# Reshaping a minibinder around a tyrosine on a DsrE family protein

A tyrosine stood at the heart of the site, on a helix it shared with a glutamate and a histidine, next to a stretch rich in lysine and arginine. The target was a DsrE family protein from Kosmotoga, and the binder was a helical miniprotein of 84 residues.

Target sequence: MKKVVIILSTGEEEKLITGLMFAVNAIKYHWFEDVKIFLFGPAEMRVTKSERPRKLLKEIENLGGFATACKFLSDRNNISEYLIHIGLKVDYVGEPISELINNEYIPMVF

Starting binder: DPPPTFAELAELTEAYARRARATGSDEDKDAFWLALMELREIASSISEDEAAEVRRIARLVLSDGGDDPALQSVLDSIEAQAQQ

Here is the predicted structure of the unmutated complex.
Amino acid sequence: MKKVVIILSTGEEEKLITGLMFAVNAIKYHWFEDVKIFLFGPAEMRVTKSERPRKLLKEIENLGGFATACKFLSDRNNISEYLIHIGLKVDYVGEPISELINNEYIPMVF
Amino acid sequence: DPPPTFAELAELTEAYARRARATGSDEDKDAFWLALMELREIASSISEDEAAEVRRIARLVLSDGGDDPALQSVLDSIEAQAQQ
């Protein structure tokens, strides 16, 4: 089975919901050997403004997964503490994403 | 419409804090946090006494001696901005 890294960048609510639903289902039904999830872009701010993405992130957590948000962007937008509160990890993501791709993770970007 | 005043935001934040304490629900905790973030947006225009009021309100949702680093960071930021 393949490994995927899902990168959620979009600020558009419905696109973000689509990517999060894909991530939820991929974990829940074991579509891949491993699923890594990052918020990297306007998706970080969209999460603070819309309840539907937050509910999907909670579902990921209930399934034993987690998502990591980009610390550089979340600090710039002053939302790091809120993202931590809702259960996200906040860290620098460029090197971790690159390492995953170098270790045969297939990137999917939403 | 004009932006909300400190008094309006503080009243709302306290209401959500009391509900979060009473229910323990994620929804009430999120509402408290979002209201608190609105207070941080205006922190440079509030007084030191008003910042202390925010810390009093936040204590309503702190458990077991106030051990929440993310919450503490936001409160420290509000207080620092109010002292300018």

Every structure, and every verdict on whether binding rose, fell or held, came from computation rather than measurement.

At the start, the binder's helix 2 laid W33 and L34 against that tyrosine, the target's Y82, while helix 4 met the target's E81. A script chose the substitutions, all in the binder, and each variant was compared with the baseline, the best design up to that point.

## 1. D26W

With D26W in helix 2, the design was expected to be a much stronger binder. The aspartate had formed a salt bridge with the target's K58, whereas the tryptophan lay against both K58 and I86. A lysine has a long hydrocarbon stem, and covering it along with an isoleucine plausibly repaid the loss of an exposed ion pair. The binder's D30 also gained a hydrogen bond to the target's Y82. This variant became the baseline.

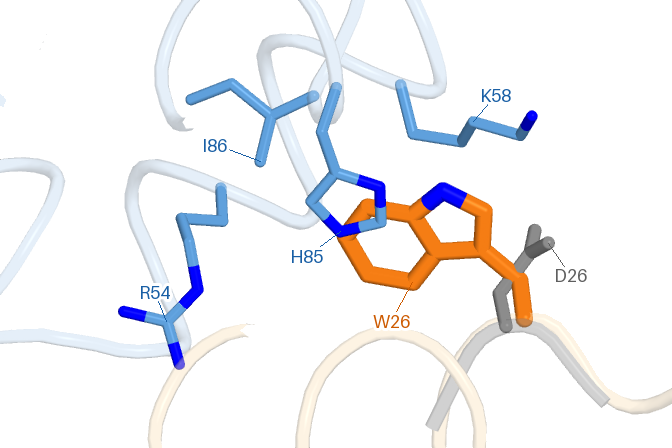
D26W with the target's R54, K58, H85 and I86; in the close-ups, the old side chain is gray, the new one orange and target residues blue. Each close-up shows one of several predicted models, with close polar atoms joined by dashes; the text follows the consensus of the predictions, so the two can differ.

## 2. L34F, E41Q and A70L

L34F and E41Q in helix 2, together with A70L in helix 4, gave what was expected to be a much weaker binder. F34 still touched the target's Y82, Q41 gave up a faint contact with N78, and L70 extended its reach to H85. Meanwhile the binder's D30 lost its hydrogen bond to H85, and W33 lost touch with the target's E81. No single substitution could be blamed, and the baseline stayed.

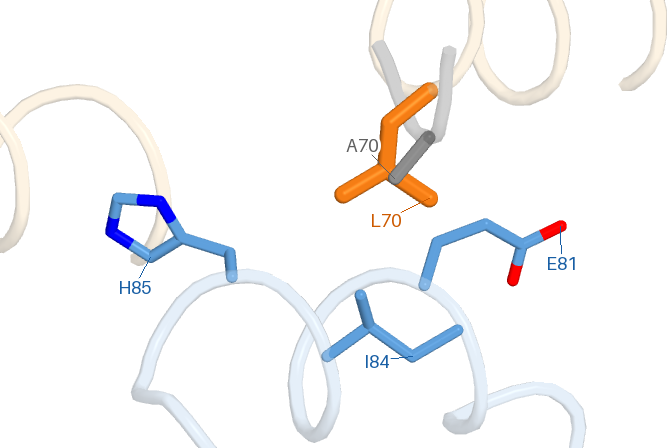
A70L beside the target's E81, I84 and H85.

## 3. D30Y

D30Y, in helix 2, was predicted to weaken binding sharply. The aspartate had made a salt bridge with the target's R54 and hydrogen bonds with Y82 and H85. The variant could not be placed reliably on the target, so its contacts were unknown. A bulky, neutral ring was presumably a poor replacement for a compact negative charge among these partners, and D30 was kept.

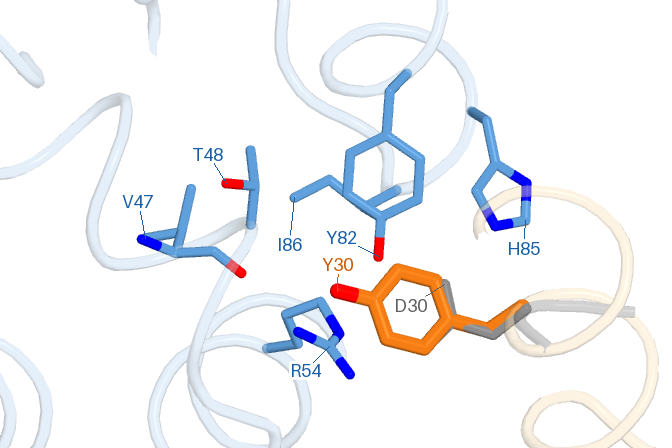
D30Y, laid onto the earlier design's pose, with the target's V47, T48, R54, Y82, H85 and I86.

## 4. E27D

After E27D in helix 2, the design was expected to bind about as well as before. The glutamate had made no lasting contact. The shorter aspartate formed a salt bridge with the target's K55, but also sat near the negative E51. Attraction and repulsion may have offset each other in this design, and the baseline did not change.

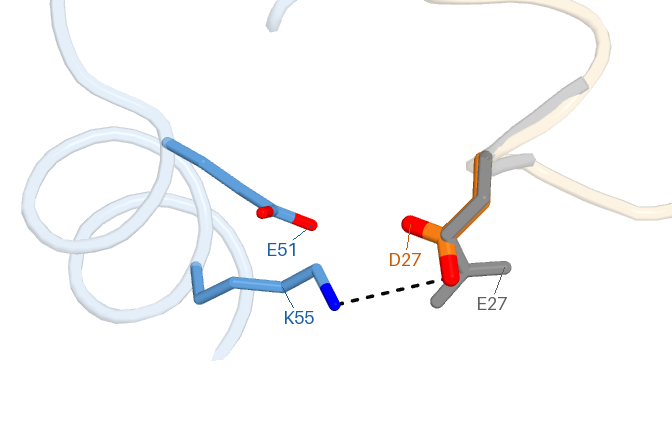
E27D near the target's E51 and K55.

## 5. R40Q, E53L and D67T

Combining R40Q in helix 2, E53L in helix 3 and D67T in a loop produced a much weaker predicted binder, with no dependable bound structure. Of the original residues, only R40 had held on to the target, through a salt bridge with E81. Glutamine cannot supply that charge, which made it the natural suspect, although the other substitutions could have affected the fold. All were dropped.

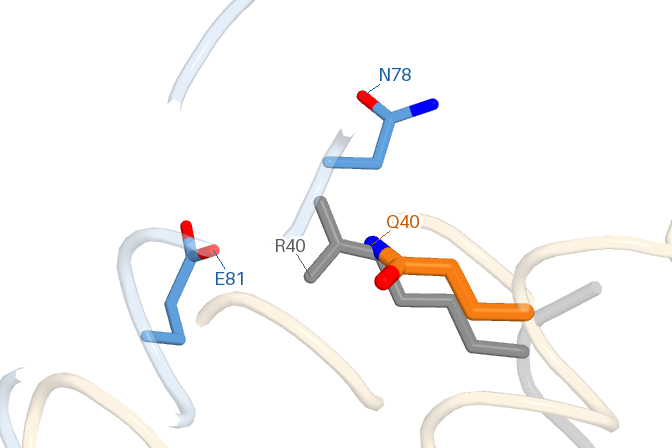
R40Q with the target's N78 and E81.

## 6. E41Q, V61Y and A70L

The variant carrying E41Q, V61Y and A70L was expected to be a stronger binder. Q41 brushed the target's N77 in place of N78, and Y61, in helix 3, grazed H85. L70 kept the alanine's contacts with the target's E81 and I84 and added H85, while the binder's D30 lost its hydrogen bond to that histidine.

This set differed from variant 2 only in having V61Y instead of L34F, so the tyrosine helped, the phenylalanine hurt, or both. All three substitutions entered the baseline.

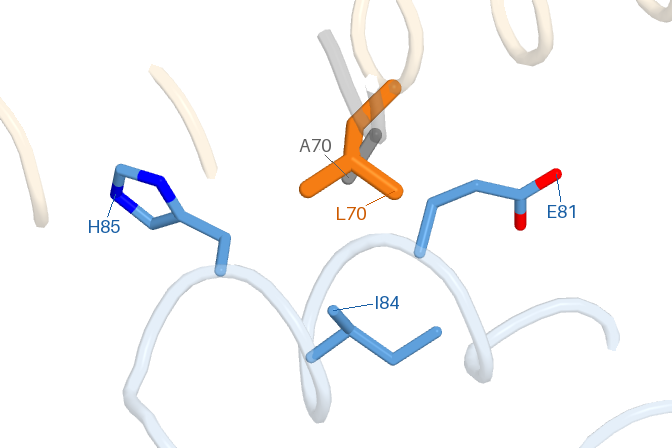
A70L alongside the target's E81, I84 and H85.

## 7. L34Q, L70A and V74T

Next came L34Q, L70A and V74T, and predicted binding fell steeply. In the baseline, L34 had rested against the target's T48 and Y82, L70 against E81, I84 and H85, and V74, also in helix 4, against E81. No trustworthy arrangement emerged for the variant. Each substitution made a hydrophobic side chain smaller or more polar, probably eroding the packing of both helices, but their shares could not be separated. The baseline stood.

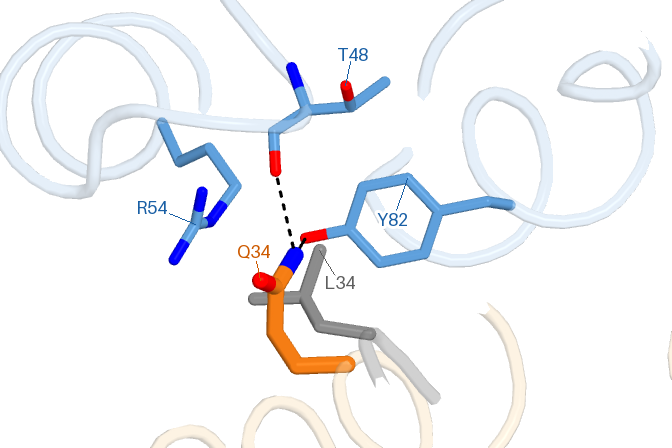
L34Q with the target's T48, R54 and Y82.

## 8. L34F

On its own, L34F was expected to make a weaker binder. The phenylalanine kept the leucine's contact with the target's Y82 but lost T48. Farther away, the binder's R40 no longer nestled against the target's N78, and L70 came off H85. The rigid ring seemed to fit less well than a branched leucine and to disturb the way the binder sat. L34 remained.

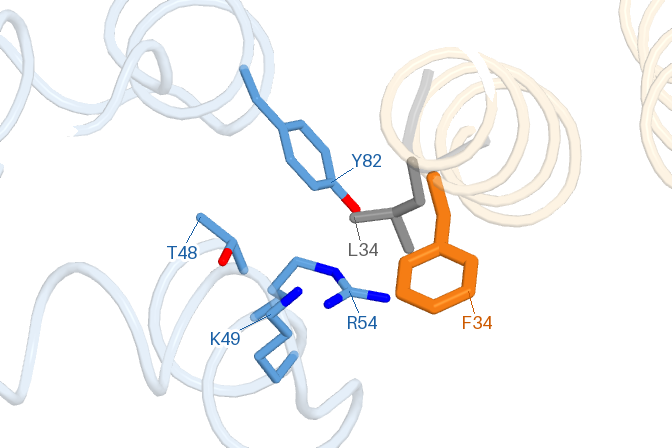
L34F among the target's T48, K49, R54 and Y82.

## 9. L70A

Restoring alanine with L70A gave a design expected to be a far weaker binder. A70 still touched the target's E81 and I84 but fell short of H85. The binder's D30 and R40 also lost close packing with the target's R54 and N78, respectively. This isolated the value of the leucine, whose extra bulk probably filled a gap and steadied the wider interface. It stayed in the baseline.

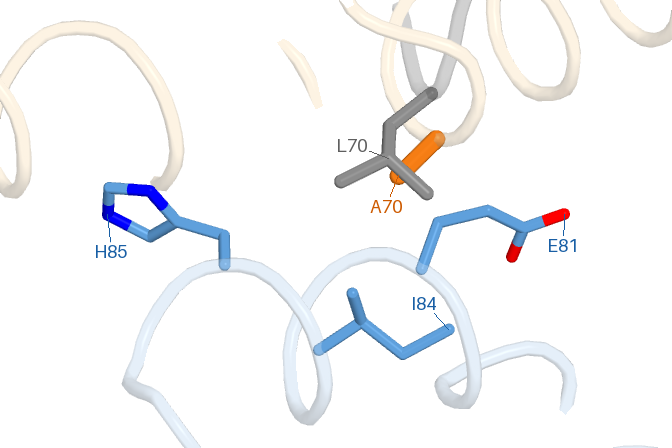
L70A next to the target's E81, I84 and H85.

## 10. E27Y

For E27Y, the prediction was a much weaker binder. The glutamate had only skimmed the target's E51, yet with tyrosine the complex could not be modelled with confidence. So slight an original contact did not explain the loss, though a large ring may have been hard to accommodate near the target's E51 and K55. The substitution was discarded.

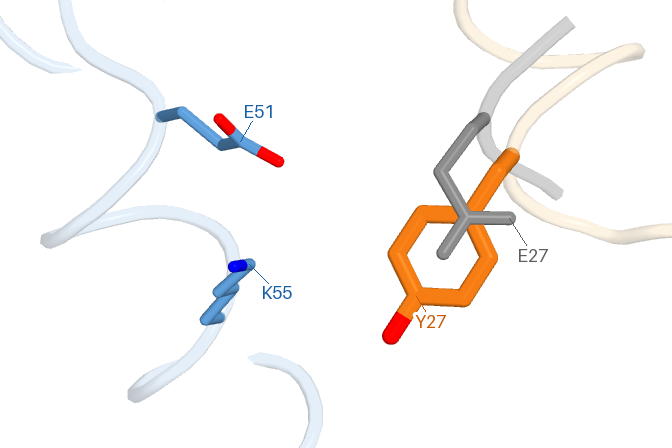
E27Y with the target's E51 and K55.

## 11. R40A

R40A was expected to leave a much weaker binder, and it yielded no reliable placement on the target. The arginine had lain along the target's N78, hydrogen-bonded to its backbone and formed a salt bridge with E81. Alanine has neither the reach nor the charge for those roles. The result supported the suspicion about R40Q in variant 5, and the arginine was retained.

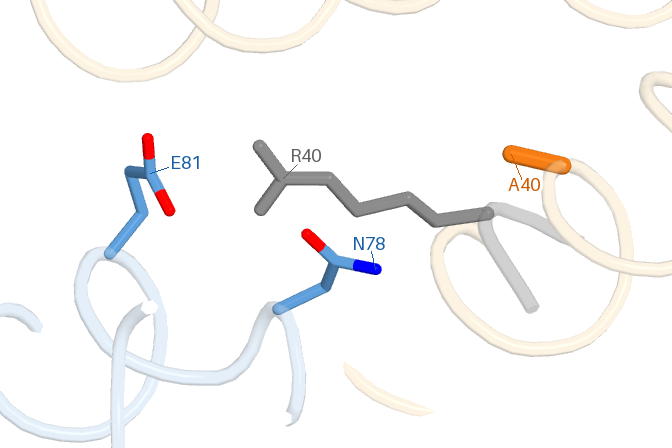
R40A beside the target's N78 and E81.

## 12. Y16E, W26D and Q81E

Together, the binder substitutions Y16E, W26D and Q81E were predicted to give a weaker binder. Its positions 16, in helix 1, and 81, in helix 4, made no persistent contact before or after. W26 had covered the target's R54 and K55, whereas D26 found no regular partner, not even its original K58. Losing the tryptophan was the likeliest cause, in keeping with variant 1, although it was not isolated here. The baseline held.

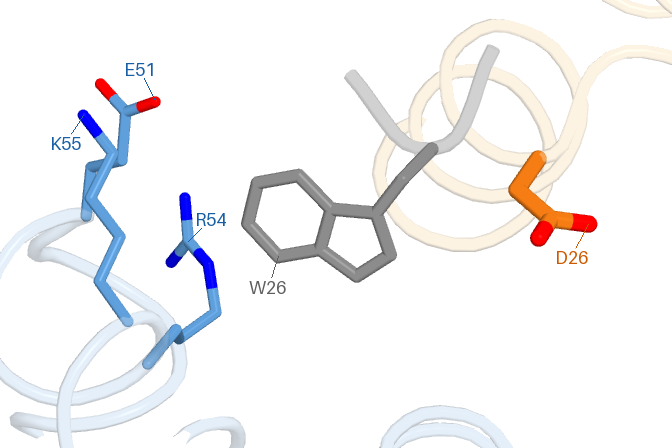
W26D with the target's E51, R54 and K55.

## 13. D30E, L34H and Q41R

With D30E, L34H and Q41R, all in helix 2, a much weaker binder was expected. D30 had paired with the target's R54 and hydrogen-bonded to Y82, L34 had touched T48 and Y82, and Q41 had grazed N77. The variant's position on the target was too uncertain to read. Glutamate may have carried the charge too far out, or histidine may have been too polar for the leucine's place. None of the substitutions was kept.

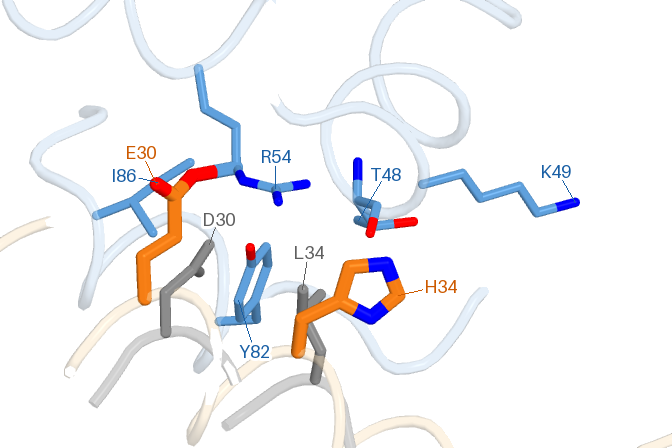
L34H and D30E with the target's T48, K49, R54, Y82 and I86.

## 14. E27D

Tried on the current baseline, E27D was expected to be a stronger binder. Where glutamate had just brushed the target's E51, aspartate again formed a salt bridge with K55 while remaining near E51's like charge. That ion pair was a plausible source of the gain. It had also appeared in variant 4, however, before Q41, Y61 and L70 were present, and the contacts did not explain the different outcome. D27 joined the baseline.

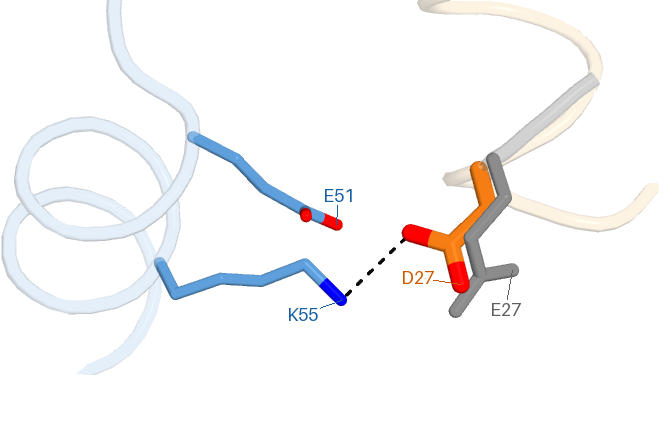
E27D beside the target's E51 and K55.

## 15. L34F

L34F, now in the presence of D27, again gave a weaker predicted binder. The ring met the target's K49 instead of T48 and Y82, and the binder's W26 lost contact with the target's K55. The details differed from variant 8, but both suggested that phenylalanine could not sit where leucine did. The baseline kept L34.

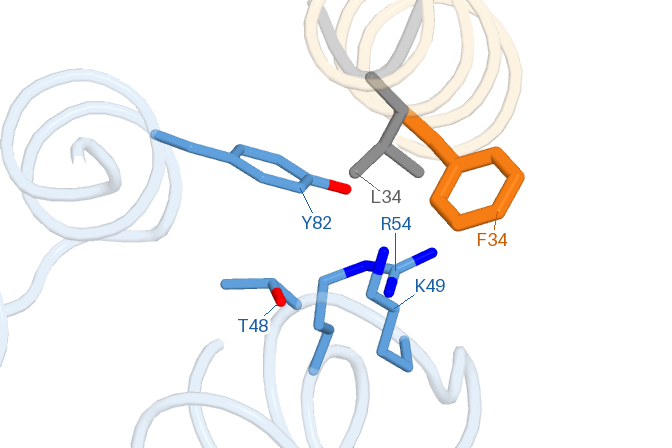
L34F with the target's T48, K49, R54 and Y82.

## 16. M37I

M37I, in helix 2, left the expected binding essentially unchanged. Methionine and isoleucine both leaned on the target's Y82, suggesting that either a flexible or a branched hydrophobic side chain could serve here. With nothing gained, M37 stayed.

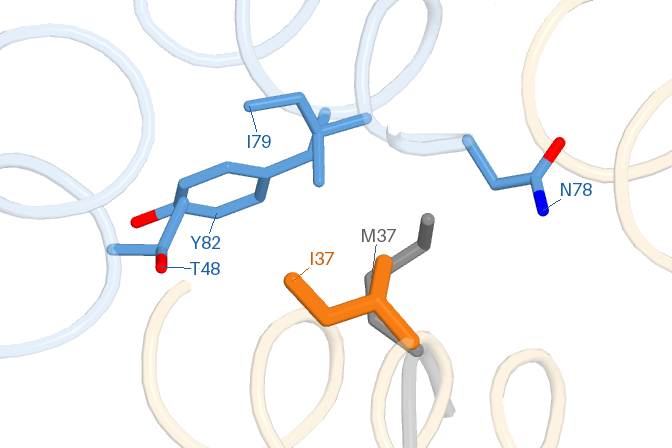
M37I near the target's T48, N78, I79 and Y82.

## 17. L34F, A35P and D67T

The combination of L34F, A35P and D67T was expected to be a much weaker binder. F34 touched the target's K49 and Y82 but not T48, and the binder's W33 lost its hydrogen bond to the target's H85. Neither P35 nor T67 engaged the target. Proline lacks the backbone hydrogen a helix needs, so it may have distorted helix 2 and added to the cost of L34F. The set was rejected.

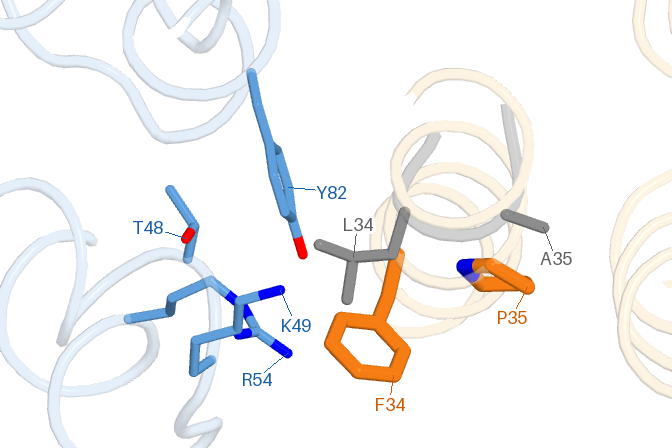
L34F and A35P with the target's T48, K49, R54 and Y82.

## 18. P2E, Q41R and L70A

P2E, in the opening loop, came with Q41R and L70A, and the result was a far weaker predicted binder. E2 stayed clear of the target, and R41 lost the glutamine's light contacts with the target's N77 and N78. A70 again failed to reach the target's H85, although the binder's D30 regained a hydrogen bond to it. Variant 9 suggested that L70A could account for much of the loss. The baseline was unchanged.

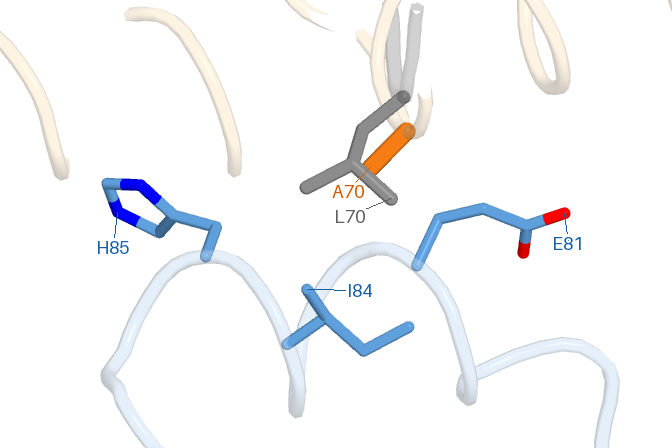
L70A with the target's E81, I84 and H85.

## What this target wanted

The best design was variant 14, carrying D26W, E27D, E41Q, V61Y and A70L. It had a confidently modelled interface and was expected to be a much stronger binder than the starting design.

Final binder: DPPPTFAELAELTEAYARRARATGSWDDKDAFWLALMELRQIASSISEDEAAEVRRIARLYLSDGGDDPLLQSVLDSIEAQAQQ

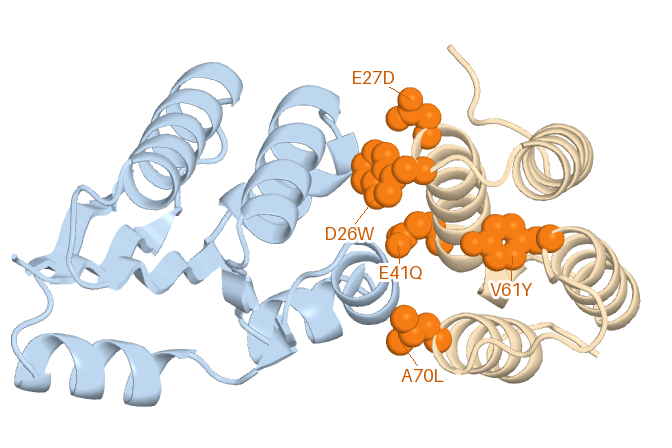
The final complex, with the target pale blue, the binder pale orange and the side chains that differ from the start as orange spheres.

Along the target's positive stretch, the predictions favored a large aromatic residue at binder position 26, where tryptophan covered K55 and K58. They favored short acidic side chains nearby: D30 for the target's R54 and Y82, and D27 for K55, though D27 helped only in the later baseline.

Around the target's Y82, they favored leucine at binder position 34 and accepted methionine or isoleucine at 37. The binder's W33 spanned the target's E81, Y82 and H85, but was never varied. The target's E81 and N78 called for a long, positive arginine at binder position 40. On helix 4, leucine at 70 was preferred for reaching the target's I84 and H85, with S73 and V74 adding contacts to E81. The binder's Q41 and Y61 were never tested alone.

The predictions argued against tyrosine at binder positions 27 and 30, phenylalanine at 34, and alanine at 40 or 70. Proline within helix 2 was suspect too, though seen only in combination. Overall, they favored added bulk at 26 and 70, with the charges at 30 and 40 and the leucine at 34 left in place.